How can a nanobody grip a surface where greasy leucine, isoleucine and phenylalanine side chains lie among acids and arginines? It must cover the nonpolar patches without stranding the polar groups between them. This was the problem posed by a GNAT acetyltransferase domain-containing protein from Nitrosomonas cryotolerans.

Target: MGMPPFIIRLVNWRDEAHLLRPVREAVFIKEQQIPAELEWDAFDISSLHALALAADGRPIGTARLLSDGHIGRMAVLQEWRGQCFDETTARGNAKQKIPACCD

Starting nanobody: QVQLVESGGGVVQTGDSLMLSCTVSGHISSNQLVGWFRQTPRKQREFVAAIAVGSGATIYGNSVKGRFTVSRDNAKNMVYLRMNSLKPEDTAVYFCAVIDKRYFGGYDPDYYAYWGQGTQVTVSS

Predicted complex (target, then binder):
């Protein structure tokens, strides 16, 4: 059995913004036409982020985990939708969001 | 806690305009968005439009862009959806919902914390 198609890391914005931004830009700004002023805010710096990476290291998905336990900014690149990933830590309703990835 | 009540639904003809209202009560802040979603039988809720309570910035779903306008009246705690050039495909139950912009996840209804009960819009061909 080979490697999983992707892995999930929990990361800080300061360390991994360069991988988190392109995914959120592709999904929210380009695909969904969200105004940048609504997408980007100061809570990115203070939040923990889930970062999904393909085997070749490309970023393919994100989520933002705020200190109060809420989750937002969940994005998966269109060509990767329908694949499962497990984010059972720090999430109240993670399985309801993750099933969209697991079609 | 926030409560939302939609109104303004009804039966109209193709090409007509209709304005829906969402009355927002309870604690609401400038950090929130109020969104409109619609649902037909056997389908998931589809994002229609949203407006940021504080800034007035707007977001539109692709199927309604150019035809629908979302607006707000903060003094009355109301959000409006003006629907122009209505088509039979716009027939649905329309819901308003609210979310803190910190938790916003785009078009996904699962991020919205509080929902109204819905108002029916029917567009006859």
């Amino acid at each position: 059995m080979g490697m999983p198609p992707f892995i999930i890391r929990l990361v800080n914005w300061r360390d991994e913004a360069h991988l988190l931004r392109p995914v959120r830009e592709a999904v929210f700004i380009k695909e969904q036409q969200i105004p940048a002023e609504l997408e980007w805010d100061a809570f990115d710096i203070s939040s923990l982020h889930a970062l999904a990476l393909a085997a070749d290291g490309r970023p393919i998905g994100t989520a933002r985990l705020l200190s109060d336990g809420h989750i937002g900014r969940m994005a998966v690149l269109q060509e990767w939708r329908g694949q499962c990933f497990d984010e059972t830590t720090a999430r109240g309703n993670a399985k309801q969001k993750i099933p969209a990835c697991c079609d | 806690q926030v409560q939302l009540v939609e109104s303004g639904g009804g039966v109209v003809q193709t090409g007509d305009s209709l304005m829906l209202s969402c009355t927002v009560s309870g604690h609401i802040s400038s950090n929130q968005l109020v969104g409109w979603f619609r649902q037909t039988p056997r389908k998931q809720r589809e994002f229609v439009a949203a407006i940021a309570v504080g800034s007035g910035a707007t977001i539109y779903g692709n199927s309604v862009k150019g035809r629908f306008t979302v607006s707000r009246d903060n003094a009355k705690n109301m959000v409006y959806l003006r629907m122009n050039s209505l088509k039979p495909e716009d027939t649905a139950v329309y819901f308003c919902a609210v979310i803190d912009k910190r938790y916003f996840g785009g078009y996904d209804p699962d991020y919205y914390a509080y929902w109204g009960q819905g108002t029916q819009v029917t567009v006859s061909s």

All structures and outcomes here were predictions, with no measured affinities behind them. Numbering ran sequentially along each chain, without an antibody scheme. The binder initially made contact mainly through its CDR3 loop, with help from CDR2. Each variant was compared with the parent sequence, the best design up to that point.

## Variant 1: positions 100 and 108

The mutations p.Asp100Arg and p.Asp108Ser replaced CDR3 acids that had no steady target contact. The variant scored far below the parent sequence. No reliable complex emerged. Contacts did not explain this, though either acid may have shaped the loop.

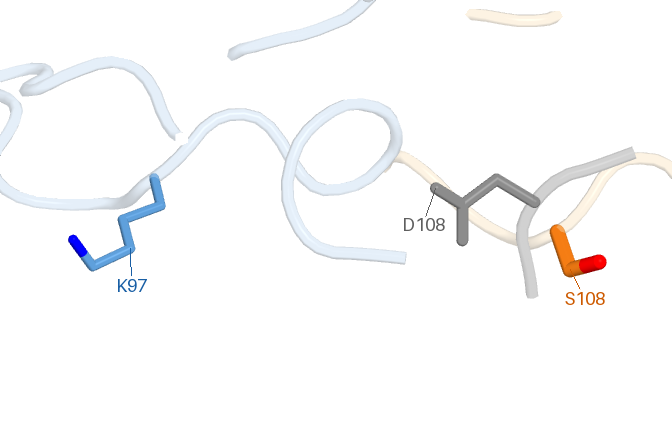
Mutation p.Asp108Ser near target Lys97, with the old side chain gray, the new one orange and target residues blue. Each close-up shows one of several predicted models, with close polar atoms joined by dashes; the text goes by what most predictions agree on, which may be fewer bonds.

## Variant 2: positions 33 and 113

In CDR1, p.Leu33Ile changed a residue that grazed target Leu38, while p.Ala113Asp changed a CDR3 residue without stable contacts. The modelled interface improved, and both mutations entered the parent sequence. Ile33 rested against Leu38, whereas Asp113 made no lasting contact. Closer nonpolar packing may have helped, but neither mutation was tested alone.

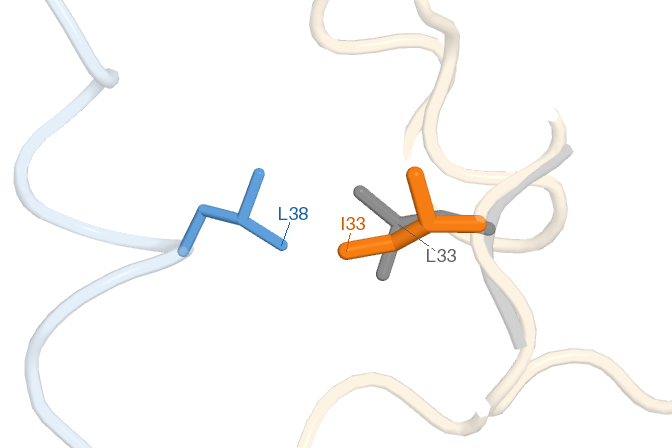
Mutation p.Leu33Ile beside target Leu38.

## Variant 3: positions 58 and 102

This variant combined p.Thr58Ile, at a CDR2 residue brushing target Pro35, with p.Arg102Thr in CDR3. Arg102 had lain against target Phe43 and hydrogen-bonded through its backbone to target Arg64. The pair was predicted to be strongly deleterious. The binder could not be placed with confidence, perhaps because threonine lacked arginine's reach.

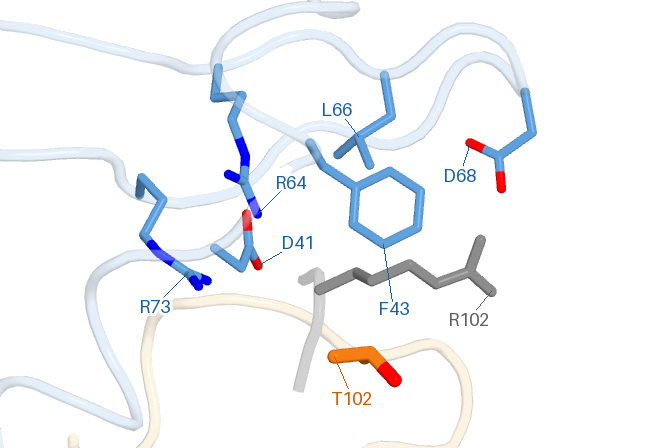
Mutation p.Arg102Thr, overlaid on the parent pose, near target Phe43, Arg64 and Asp68.

## Variant 4: position 102

Alone, p.Arg102Val altered the same residue beside target Phe43 and Arg64. By the model, this variant was far less likely to bind. It had no dependable pose. Valine could still offer a backbone hydrogen bond, so the loss pointed to arginine's side chain.

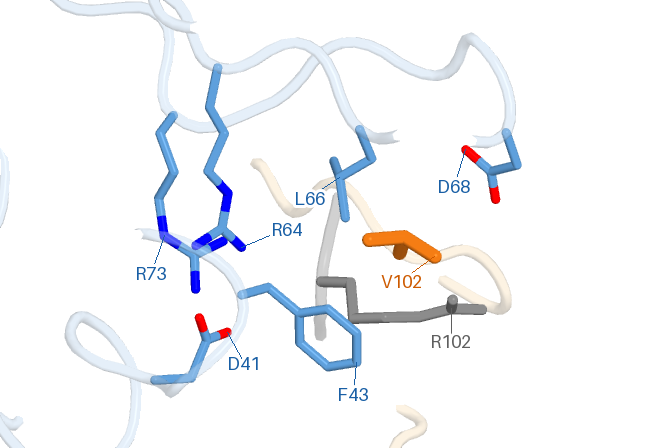
Mutation p.Arg102Val, overlaid on the parent pose, near target Phe43 and Arg64.

## Variant 5: position 101

The mutation p.Lys101Arg kept the charge of a CDR3 residue whose backbone bonded to target Arg73. It was predicted to be neutral and was not retained. Arg101 preserved that bond, hydrogen-bonded to the backbone of target Glu37 and leaned on Leu38. The extra contacts brought no evident gain.

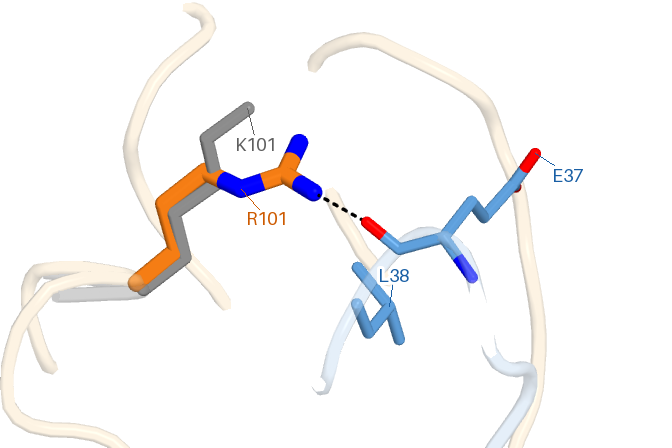
Mutation p.Lys101Arg beside target Glu37 and Leu38.

## Variant 6: position 102

With p.Arg102Leu, a larger hydrocarbon than valine replaced the arginine resting on target Phe43. The result was far inferior by the score. Its placement was uncertain, suggesting that nonpolar bulk could not substitute for arginine's length or charge.

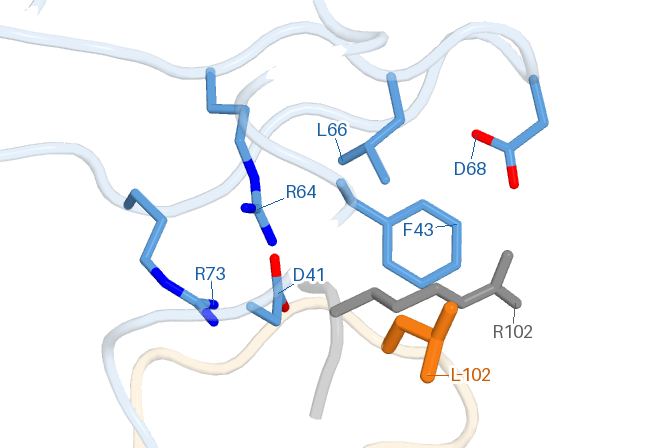
Mutation p.Arg102Leu, overlaid on the parent pose, near target Phe43 and Leu66.

## Variant 7: positions 103 and 107

The mutations p.Tyr103Leu and p.Tyr107Phe replaced CDR3 tyrosines. Tyr103 had contacted target Leu66, Asp68 and His70, hydrogen-bonding to Asp68. Tyr107 had packed against target Gln32, bonding through both backbone and side chain.

The modelled interface deteriorated. Leu103 kept Leu66 and His70 but lost Asp68, Phe107 lost the side-chain bond, and binder Phe104 lost its backbone-to-backbone bond with target Arg73. Removing the hydroxyl that suited Asp68 was a plausible, though unisolated, cause.

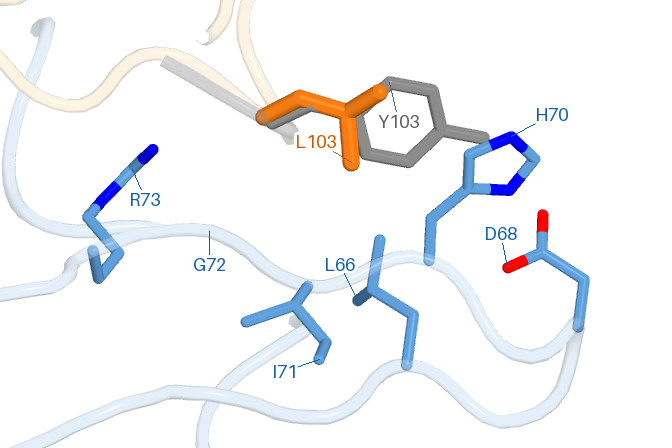
Mutation p.Tyr103Leu among target Leu66, Asp68 and His70.

## Variant 8: positions 102 and 111

Here p.Arg102Asn changed the binder's contact with target Phe43, and p.Tyr111Trp enlarged a CDR3 residue skimming target Ile71 and Met74. The score fell far below the parent's. No convincing pose remained. A short, neutral amide probably could not replace arginine, although tryptophan's share was unknown.

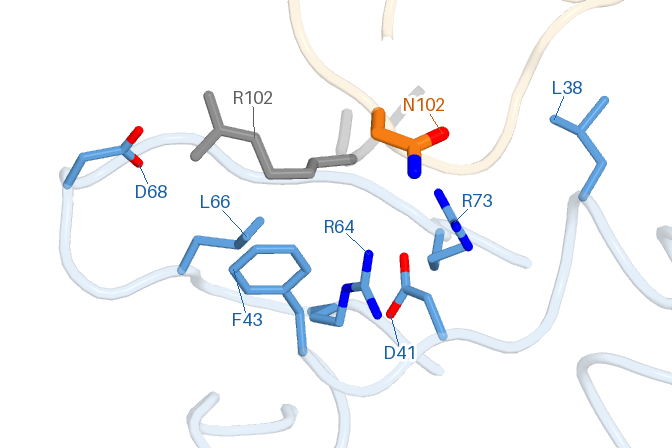
Mutation p.Arg102Asn, overlaid on the parent pose, near target Phe43, Arg64 and Asp68.

## Variant 9: positions 101 and 107

This time p.Lys101Arg accompanied p.Tyr107Leu, at residues bonded to target Arg73 and Gln32, respectively. The combination was superior by the score and became the parent sequence. Arg101 retained Arg73 and again reached the Glu37 backbone. Leu107 kept the packing and backbone bond to Gln32, so tyrosine's hydroxyl appeared dispensable. Since Arg101 alone had been neutral, the gain probably came from leucine or the pairing.

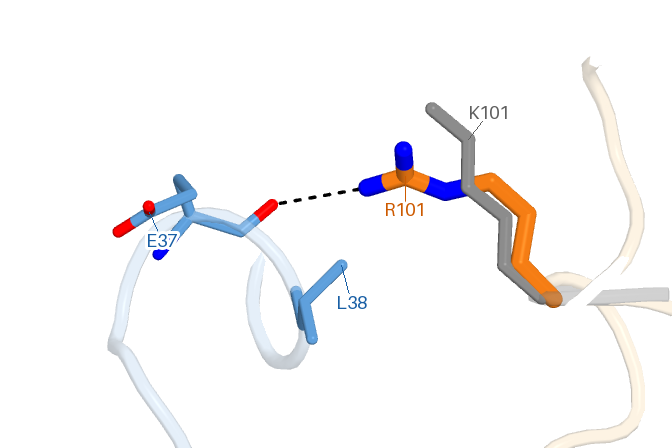
Mutation p.Lys101Arg with target Glu37 and Leu38.

## Variant 10: position 102

In the updated parent sequence, p.Arg102Val again replaced the residue touching target Phe43 and Arg64. It proved strongly deleterious in the prediction. The pose was unresolved, so the neighboring Arg101 apparently could not compensate.

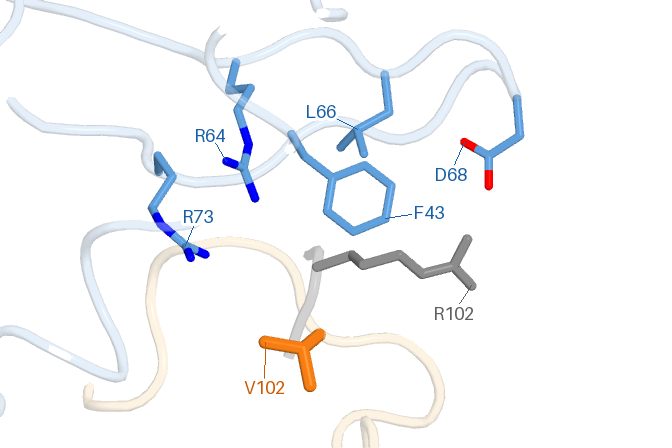
Mutation p.Arg102Val, overlaid on the parent pose, near target Phe43, Arg64 and Leu66.

## Variant 11: positions 102 and 105

The mutation p.Arg102Met, facing target Phe43, was paired with p.Gly105Pro, at a CDR3 glycine lightly touching target Phe28, Arg73 and Met74. The model judged binding much less likely. It found no trustworthy arrangement. Methionine offered length without charge, and proline restricted the backbone, so either could have been responsible.

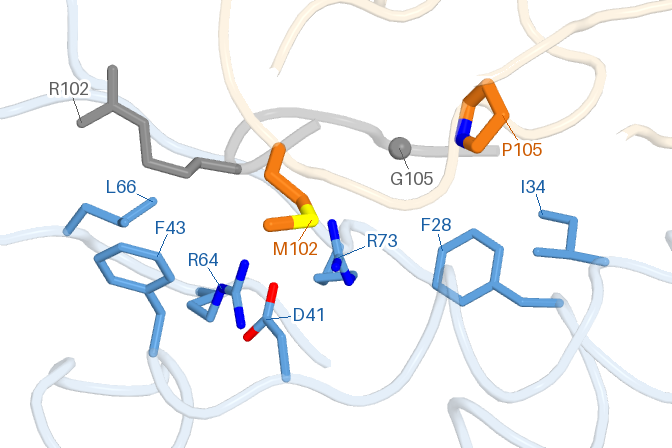
Mutations p.Arg102Met and p.Gly105Pro, overlaid on the parent pose, near target Phe28, Phe43 and Arg73.

## Variant 12: position 99

At the base of CDR3, p.Ile99Gly removed a side chain with no consistent target contact. The variant scored below the parent sequence. Gly99 made no steady contact either, leaving the decline unexplained, though isoleucine may have braced the loop.

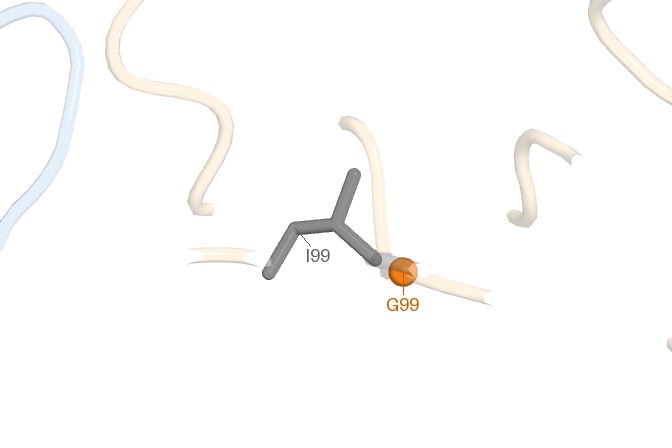
Mutation p.Ile99Gly, with no target residue close enough to draw.

## Variant 13: positions 58 and 102

Next, p.Thr58Ile, at the edge of target Pro35, was joined to p.Arg102Val, beside target Phe43. By the score, the pair was greatly inferior. No credible complex formed, as with Val102 alone, which probably sufficed to explain the result.

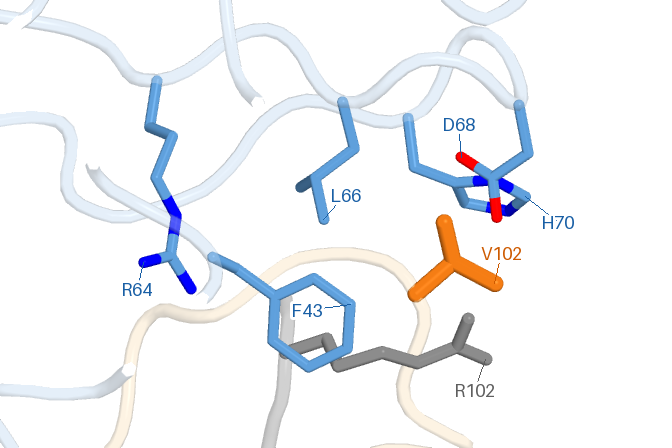
Mutation p.Arg102Val, overlaid on the parent pose, near target Phe43, Arg64 and Asp68.

## Variant 14: position 104

The mutation p.Phe104Ile replaced a CDR3 ring that lay against target Ile34 while its backbone bonded to target Arg73. The modelled interface deteriorated sharply. Ile104 kept the backbone bonding but lost Ile34, suggesting that the ring's broad nonpolar face mattered.

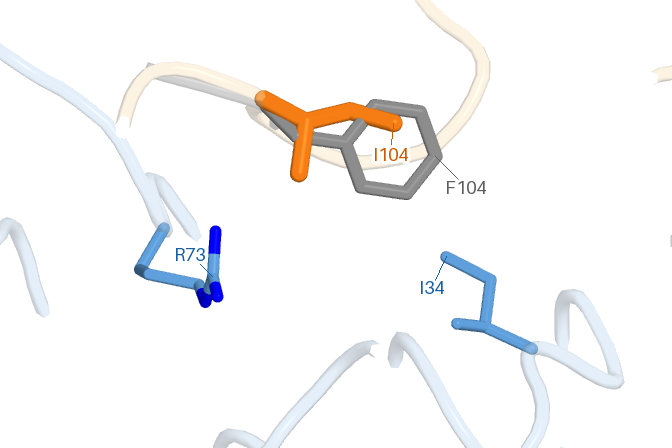
Mutation p.Phe104Ile beside target Ile34 and Arg73.

## Variant 15: position 58

On its own, p.Thr58Ile changed the CDR2 residue that just reached target Pro35. The score was essentially unchanged, and the parent sequence stood. Ile58 also merely grazed Pro35. Its neutrality further implicated position 102 in variants 3 and 13.

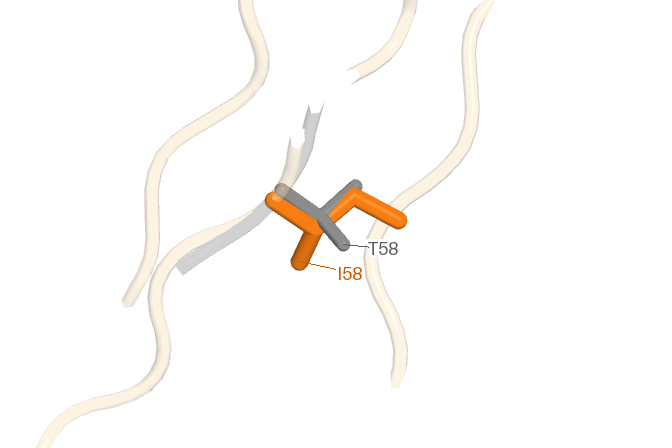
Mutation p.Thr58Ile, with no target residue near enough to show.

## Variant 16: position 105

With p.Gly105Asn, an amide was added where glycine had made glancing contact with target Phe28, Arg73 and Met74. The mutation was predicted to be beneficial and joined the parent sequence. Asn105 nestled against these residues and hydrogen-bonded to the backbones of Arg73 and Met74. It apparently filled spare room while satisfying polar groups.

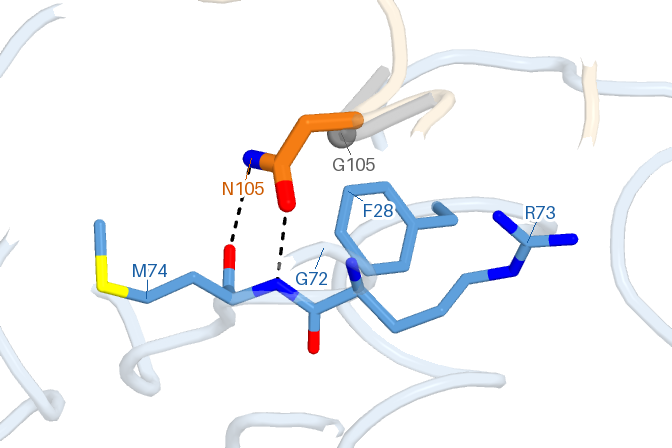
Mutation p.Gly105Asn among target Phe28, Arg73 and Met74.

## Variant 17: positions 105 and 106

The mutation p.Asn105Ser shortened the side chain lodged against target Phe28, Arg73 and Met74, while p.Gly106Ala added a methyl where glycine had brushed target Phe28, Gln32 and Ile34. This variant scored far below the parent sequence.

Ser105 kept the hydrogen bonds but lost the packing, and Ala106 pressed against Ile34. Binder Ser55 lost its bond to target Glu37, and binder Leu107 its backbone bond to Gln32. Poorer filling or a displaced loop could have been responsible, but the mutations were not separated.

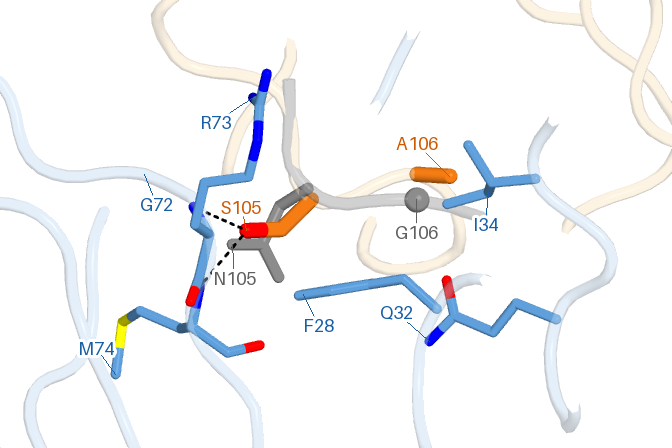
Mutations p.Asn105Ser and p.Gly106Ala near target Phe28, Ile34, Arg73 and Met74.

## What the predictions favored

The best design, variant 16, carried p.Leu33Ile, p.Lys101Arg, p.Gly105Asn, p.Tyr107Leu and p.Ala113Asp. It scored far above the starting nanobody, with a confidently modelled interface.

Final nanobody: QVQLVESGGGVVQTGDSLMLSCTVSGHISSNQIVGWFRQTPRKQREFVAAIAVGSGATIYGNSVKGRFTVSRDNAKNMVYLRMNSLKPEDTAVYFCAVIDRRYFNGLDPDYYDYWGQGTQVTVSS

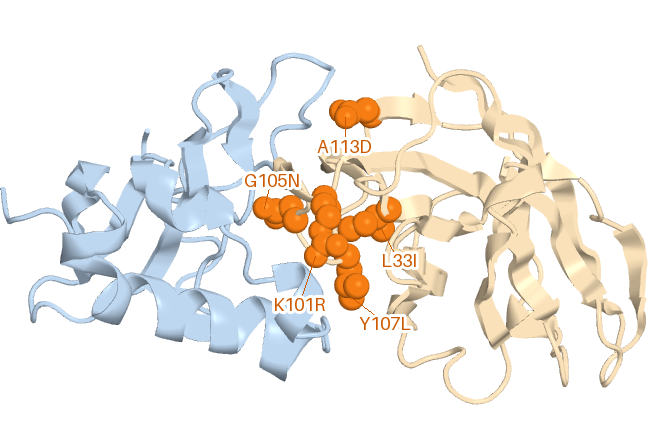
The final complex, with the target pale blue, the binder pale orange and the changed side chains as orange spheres.

The predictions favored an interface carried by CDR3. Binder position 102 called for arginine, which in the final model lay against target Phe43 and Leu66 and formed a salt bridge with Asp68. Position 104 favored an aromatic ring against target Ile34, and position 105 a compact amide that both packed and bonded to the target backbone. Tyr103 suited target Asp68, while Arg101 and Leu107 worked together at Glu37 and Gln32, respectively. In CDR2, Ser55 bonded to target Glu37, and nonpolar Ala52, Ala57 and Ile59 covered Leu38.

The model argued against shorter, uncharged side chains at 102, losing the ring at 104 and stripping Ile99 to glycine. Paired mutations also counseled caution with Gly106 and with Asp100 and Asp108, although these acids had no steady hold on the target.